# Reading a nanobody interface on an S1 motif protein

A glutamate lies on a strand of our target, in a site that mixes acidic loops with hydrophobic side chains. The target is an S1 motif domain-containing protein from an unclassified Synechococcus, and the binder is a nanobody. Nothing here is measured: structures and effects on binding alike are computed.

Target sequence: MARKNRRKIRGTDGDDELIGTKKKNKLYGYDGDDVIDGGAGGKNKAWGGNGADTFVTRDSKGYLKIMDFEVGRDLIEFCGCASTRIEMRGDNAWILKGSTVKAVVVGVDESDLTMDFANGIIF

Starting nanobody: EVQLVESGGRLVRTGGSLRLSCAASGLKFSMYYMSWFRQAPGKEREVVADISLLGEYTWHADFVKGRFTISRDNAKNTVYLQMNSLKPEDTAVYYCARRKPPDPGEYDHWGQGTQVTVSS

Backbone model:
């Protein structure tokens, strides 16, 4: 659907599945337990909102800048690959697979994140 | 109410192929990791394959790697197991199950199973 602000994708107050496009998107989960995938495109921004949200990284291009990650409630899904690491850049935790950025967790210290390689989640 | 219903199990010859389906009822299918398990006579139930919420990531047990492929279609609320190069050792009842991350091993619903029999 083509609109002048087509880069915004909004959920509801229920549990939603939000999937971005081939372009840079802003994804808003609102209330509920949401699954948020920035899609194949660019550098996306995501707000989970309230609830236990899961932010999906892709093995392909693009990454997700997670603006409101809630430690102890939200999850990040990744490949579980041993090459994945967390690196602090300023106040943000950067999730990298080799040299490729997979996600940026805004305002969260890496010491507050746990990588579970066996299950492919960061929480 | 959630129900998981497997189908597609039947008798096939060694080297044959089958595709199993698991149709899920209820809401929020994409919020659950899906798995296939199998249980052969006299053996404990074992995990065969696992698939993440949107199908981005999969895992397969070593004893089926290269032969079986898990996939899902969230628009149809269905998870699949494509089974190729079947061996008599693959004879088992195959079950689908769901779990909510991050709780590994915490499956909250199971199907009734579908019988796969591989003849020599």
């Amino acid at each position: 659907m083509a609109r002048k602000n087509r880069r915004k994708i909004r959920g509801t107050d229920g549990d939603d599945e939000l999937i971005g496009t081939k372009k840079k998107n802003k994804l808003y989960g609102y209330d509920g337990d949401d699954v948020i995938d920035g899609g194949a495109g660019g550098k996306n921004k995501a707000w989970g909102g309230n609830g236990a949200d899961t932010f999906v990284t892709r093995d392909s291009k693009g990454y997700l800048k997670i603006m409101d990650f809630e430690v102890g409630r939200d999850l990040i899904e990744f490949c579980g690959c041993a090459s994945t690491r967390i690196e602090m850049r300023g106040d943000n935790a950067w999730i990298l697979k080799g040299s490729t950025v997979k996600a940026v967790v805004v305002g969260v210290d890496e010491s507050d994140l746990t990588m579970d390689f066996a299950n492919g989640i960061i929480f | 109410e959630v129900q998981l219903v497997e189908s597609g199990g039947r008798l096939v010859r060694t080297g044959g192929s089958l595709r199993l389906s698991c149709a899920a009822s209820g809401l929020k299918f994409s919020m659950y990791y899906m798995s296939w398990f199998r249980q052969a006579p006299g053996k404990e139930r074992e995990v065969v394959a696992d698939i993440s919420l949107l199908g981005e990531y999969t895992w397969h047990a070593d004893f089926v790697k290269g032969r079986f492929t898990i996939s899902r279609d969230n628009a149809k609320n269905t998870v699949y197991l494509q089974m190729n190069s079947l061996k008599p050792e693959d004879t088992a009842v195959y079950y689908c199950a769901r779990r909510k991350p991050p709780d590994p091993g915490e499956y909250d619903h199971w199907g009734q199973g579908t019988q796969v029999t591989v003849s020599s």

Numbering runs sequentially along each chain, with no antibody scheme. Each mutant changes the reference, the best binder so far.

## Mutant 1

Problem: What does Y57I+P102R do to affinity?

Solution: It lowers predicted affinity. In CDR2, binder Y57 hydrogen-bonds to target T57 and rests against E77, F78 and C79, while P102 in CDR3 touches target L75. The mutant cannot be placed reliably, and neither change can be blamed alone.

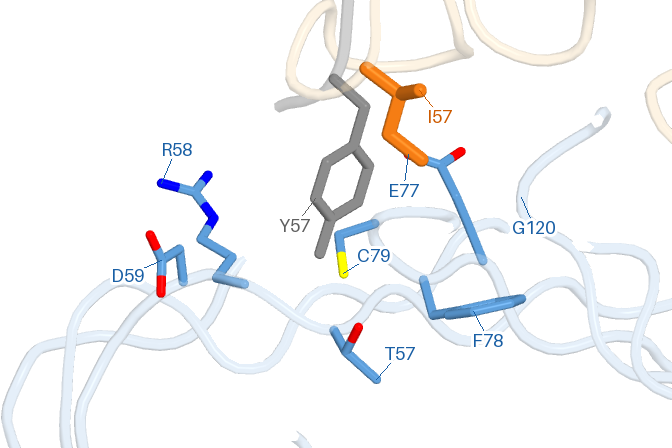
Y57I near target T57, E77 and F78, with the old side chain gray, the new one orange and target residues blue. Throughout, dashed lines are the polar contacts of just the one model drawn; the description keeps to bonds found in a majority of the models.

## Mutant 2

Problem: Does Y57N improve, impair or maintain binding?

Solution: It is predicted to impair binding. No dependable pose emerges, but asparagine is probably too short to replace tyrosine's contacts.

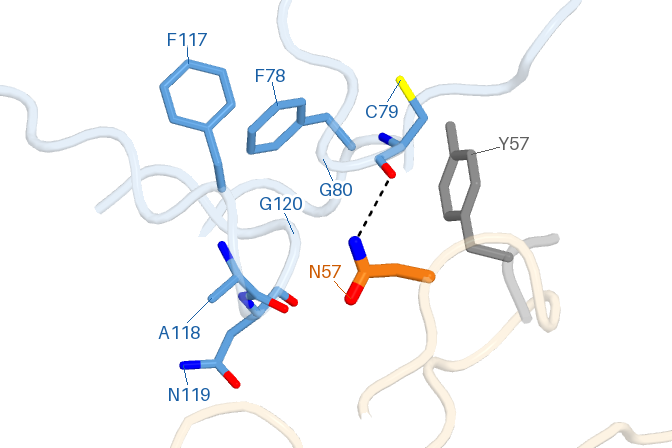
Y57N beside target F78, C79 and N119.

## Mutant 3

Problem: Should M31Y+K100N be avoided?

Solution: Yes, predicted binding drops sharply. Binder M31 in CDR1 lies against target D33 and V35, and binder K100 forms a salt bridge with that aspartate. Added bulk or lost charge could be responsible, though the new pose is uncertain.

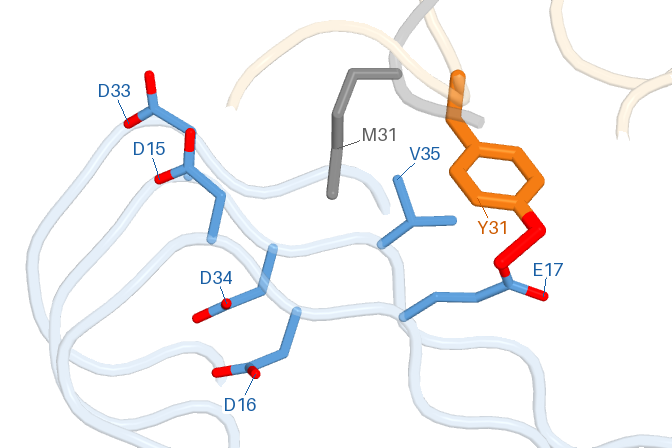
M31Y near target D15, D33 and V35.

## Mutant 4

Problem: Is M31H+Y57N tighter or looser than the reference?

Solution: Far looser in the prediction, with no trustworthy pose. Y57N alone costs less, which suggests that polar histidine is a poor substitute for flexible methionine beside target V35.

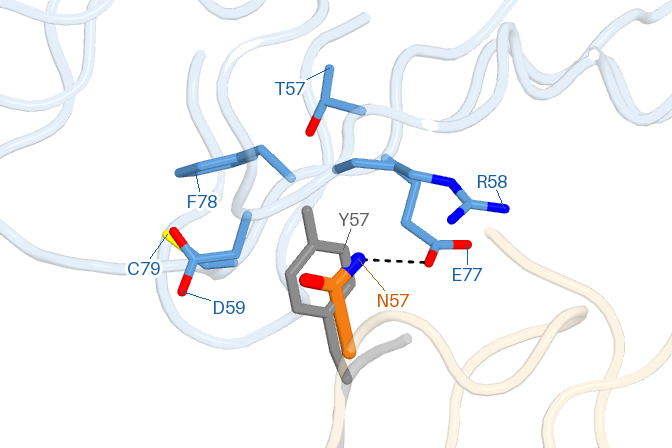
Y57N near target T57, E77 and C79.

## Mutant 5

Problem: What happens to affinity with L54S+P102H?

Solution: Predicted affinity rises greatly, and this becomes the reference. Binder L54 leans on target E17, V35 and D37, whereas serine only grazes D37, R58 and E77. Binder H102 keeps proline's contact with target L75, adds A52 and D53, and hydrogen-bonds to the R73 backbone.

Elsewhere, binder W59 gains a hydrogen bond to the target C79 backbone, and binder S52 loses its bond to target E77. Histidine's added contacts are a tempting explanation, but the two changes arrive together.

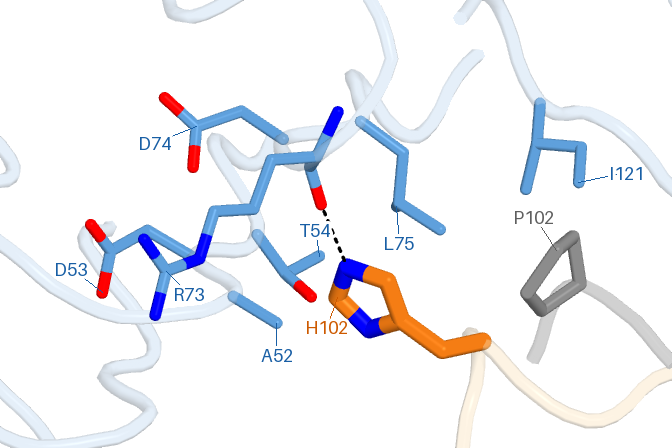
P102H among target A52, D53, R73 and L75.

## Mutant 6

Problem: Estimate whether H102F improves, impairs or maintains binding.

Solution: Expect a large impairment. Phenylalanine touches target L75 and F123 but gives up A52, D53 and the R73 backbone bond. Its ring has no hydrogen-bonding group, which may explain the loss.

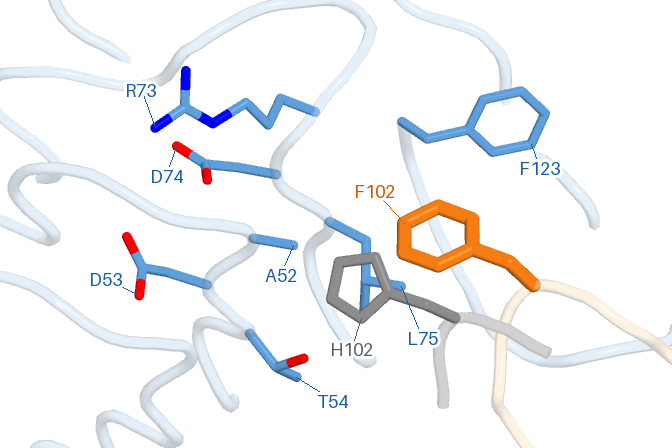
H102F near target R73, L75 and F123.

## Mutant 7

Problem: Should we avoid H102V?

Solution: Yes, modelled binding falls steeply. Of histidine's partners, valine retains only target L75, so a hydrophobic contact alone seems insufficient here.

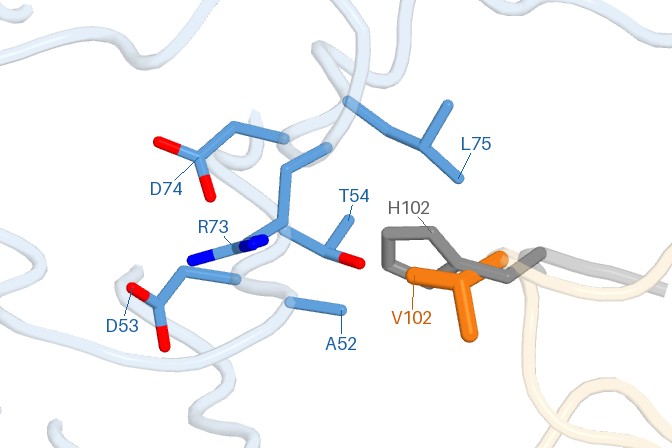
H102V beside target A52, D53 and L75.

## Mutant 8

Problem: Does M31R+W59M bind more tightly or more loosely than the reference?

Solution: Much more loosely, by prediction. Binder R31 keeps target D15 and V35 and trades D16 for D33, bonding to its backbone. Binder M59 touches target A118 but lacks tryptophan's bond to C79. Even with a new salt bridge from binder K28 to target D15, the pair loses, and the contacts do not say which change matters more.

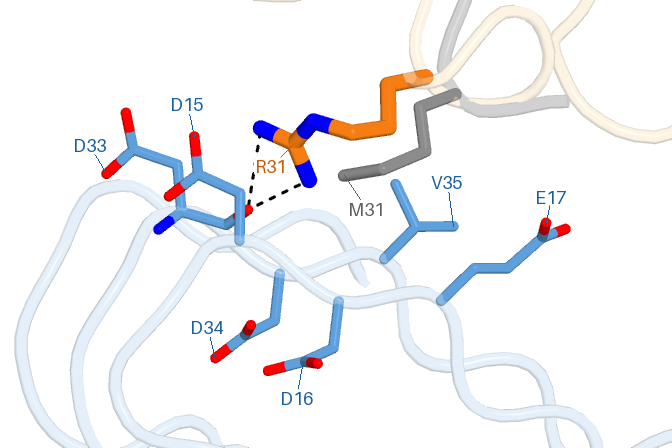
M31R among target D15, D16, D33 and V35.

## Mutant 9

Problem: What does H102Y do to affinity?

Solution: It greatly lowers computed affinity. Tyrosine offers both a ring and a hydroxyl, yet keeps only target L75. Histidine's smaller ring and the placement of its nitrogens probably suit the target R73 backbone better.

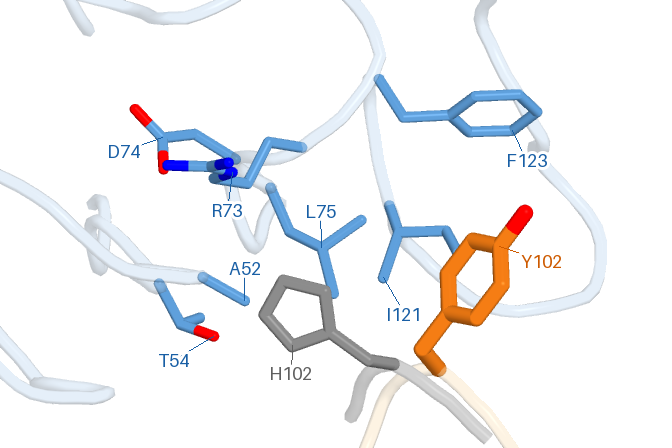
H102Y near target R73, L75 and F123.

## Mutant 10

Problem: Will Y57R improve, impair or maintain binding?

Solution: It is expected to improve binding, and it joins the reference. Arginine leaves target T57, R58, E77 and F78, keeps C79, reaches N119 and hydrogen-bonds to the A118 backbone.

Binder L53 gains contact with target V56 and E77, and the backbone of binder S54 bonds to that glutamate. Longer reach and a better-seated CDR2 plausibly outweigh the lost salt bridge between binder E56 and target R58.

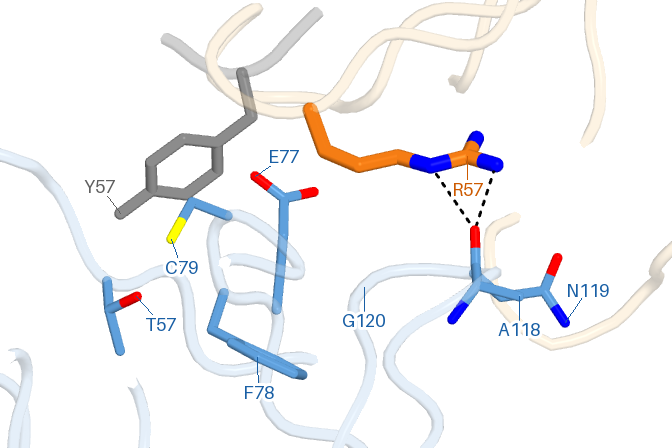
Y57R beside target C79, A118 and N119.

## Mutant 11

Problem: Is H102N a change to avoid?

Solution: Yes, predicted binding drops. Asparagine can donate hydrogen bonds, but it touches only target L75, and binder P101 loses target T54. Polarity apparently needs histidine's reach and shape as well.

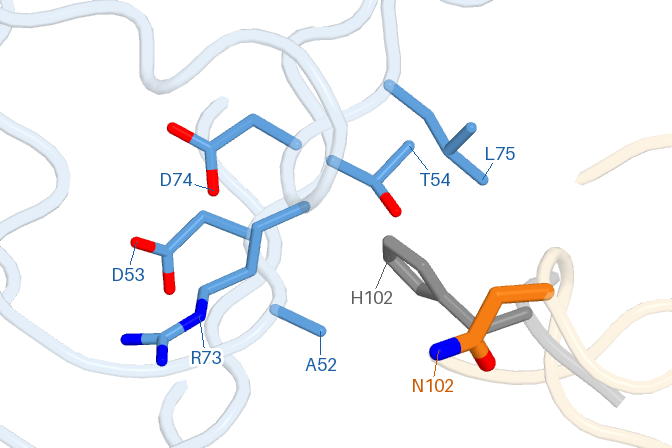
H102N near target T54, R73 and L75.

## Mutant 12

Problem: Relative to the reference, is S52R+R57L tighter or looser?

Solution: Far looser, as modelled. Binder residue 52 exchanges its contact with target E77 for a bond to the N119 backbone. Binder L57 keeps target C79 but loses A118 and N119. Either loss could matter.

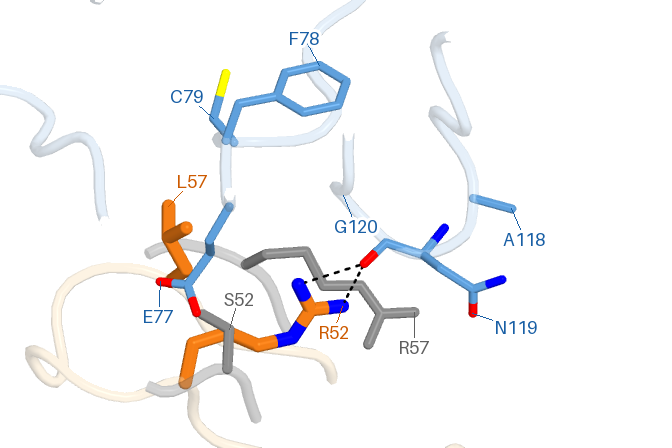
S52R+R57L near target E77, C79 and N119.

## Mutant 13

Problem: How does S54D affect affinity?

Solution: It lowers predicted affinity severely. Binder S54 hydrogen-bonds to target E77 through both backbone and side chain. Aspartate would bring two negative charges together, so repulsion is a reasonable inference, although the mutant has no reliable pose.

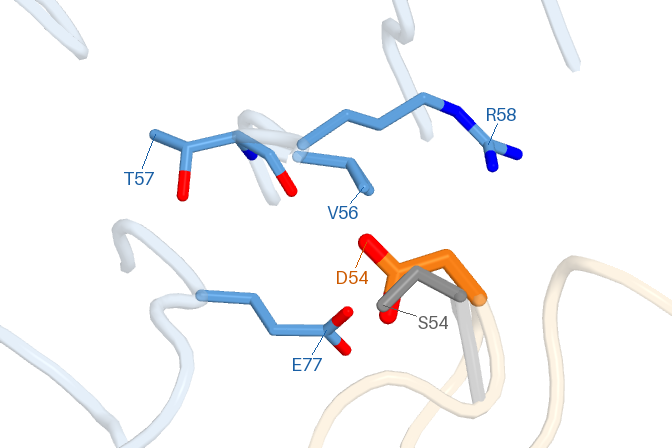
S54D laid onto the reference's pose, near target R58 and E77.

## Mutant 14

Problem: Estimate whether E56S helps, harms or maintains binding.

Solution: It is predicted to harm binding. Binder E56 lies against target R58 and D59 and bonds to the D59 backbone. Serine instead bonds to target E77 and touches C79, which binder R57 loses. The longer side chain's hold on the target loop seems worth more.

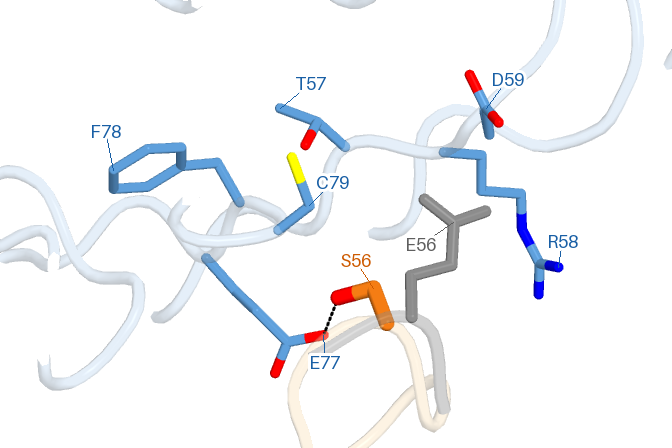
E56S among target R58, D59, E77 and C79.

## Mutant 15

Problem: Should Y33L be avoided?

Solution: Yes, computed binding falls sharply. Binder Y33 hydrogen-bonds to target E77, which a leucine side chain cannot do. That is a likely cause, though the new pose is unresolved.

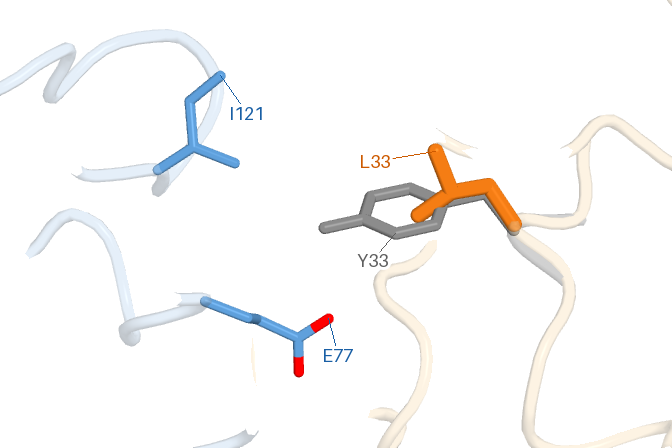
Y33L laid onto the reference's pose, near target E77 and I121.

## Mutant 16

Problem: Is S30G a tighter or a looser binder than the reference?

Solution: Tighter in the prediction, so it is carried forward. Binder S30 hydrogen-bonds to target E17, while glycine only brushes E17 and V35. The contacts do not explain the gain, though glycine may let CDR1 settle more easily.

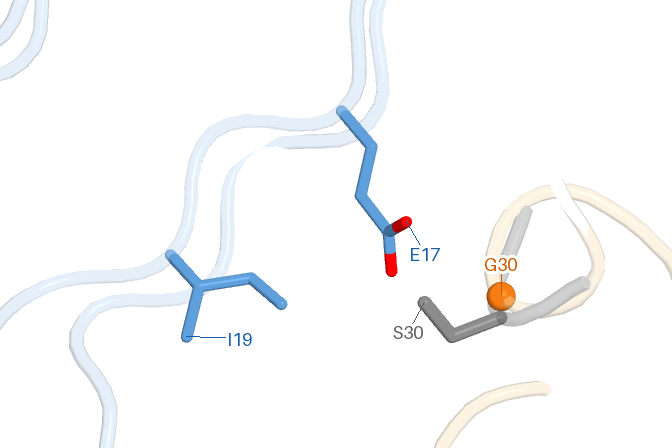
S30G beside target E17 and I19.

## Mutant 17

Problem: What does R57G+P101N do to affinity?

Solution: It lowers expected affinity greatly. Binder G57 loses target A118 and N119 and scarcely reaches C79, while binder N101 gives up proline's contact with target T54. Binder Y33 and H102 also lose their hydrogen bonds, suggesting that the pair unsettles the wider interface.

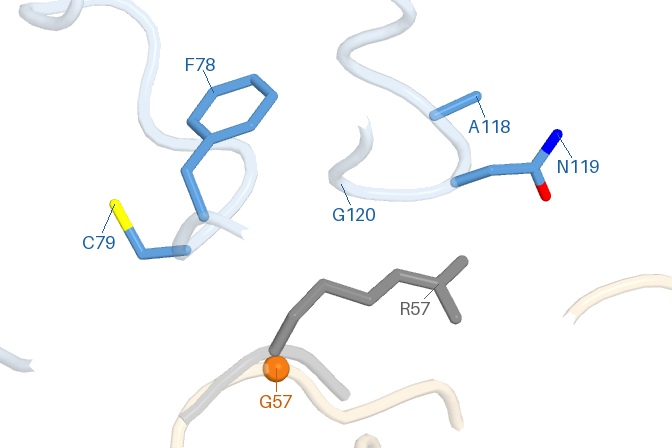
R57G near target C79, A118 and N119.

## What does this target want?

The best design in the series is S30G+L54S+Y57R+P102H, predicted to bind far better than the start.

Final nanobody: EVQLVESGGRLVRTGGSLRLSCAASGLKFGMYYMSWFRQAPGKEREVVADISLSGERTWHADFVKGRFTISRDNAKNTVYLQMNSLKPEDTAVYYCARRKPHDPGEYDHWGQGTQVTVSS

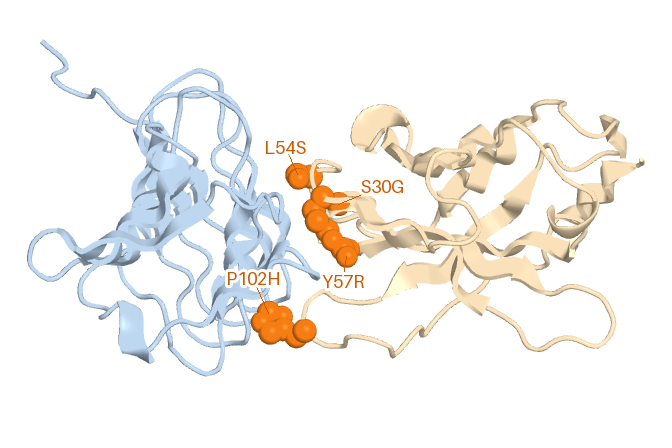
The final complex, with the target pale blue, the binder pale orange and side chains that differ from the start as orange spheres.

The predictions favor surrounding target E77 with uncharged partners: tyrosine at binder position 33, small serines at 52 and 54, and the backbone of 53 and 54. They also favor side chains that reach the backbone of target loops, with binder H102 bonding to R73, binder R57 to A118 and binder E56 to D59.

In CDR1, glycine is preferred to serine at 30. Binder M31, S52, W59, K100 and P101 look worth keeping, though each is changed only in combination. In the final model, binder M31 covers target D15 to E17 and V35, and binder K100 pairs with target D15.

The predictions argue against aspartate at binder position 54, leucine at 33, short side chains at 56 or 57, and replacing H102 with a residue that is merely aromatic, hydrophobic or polar.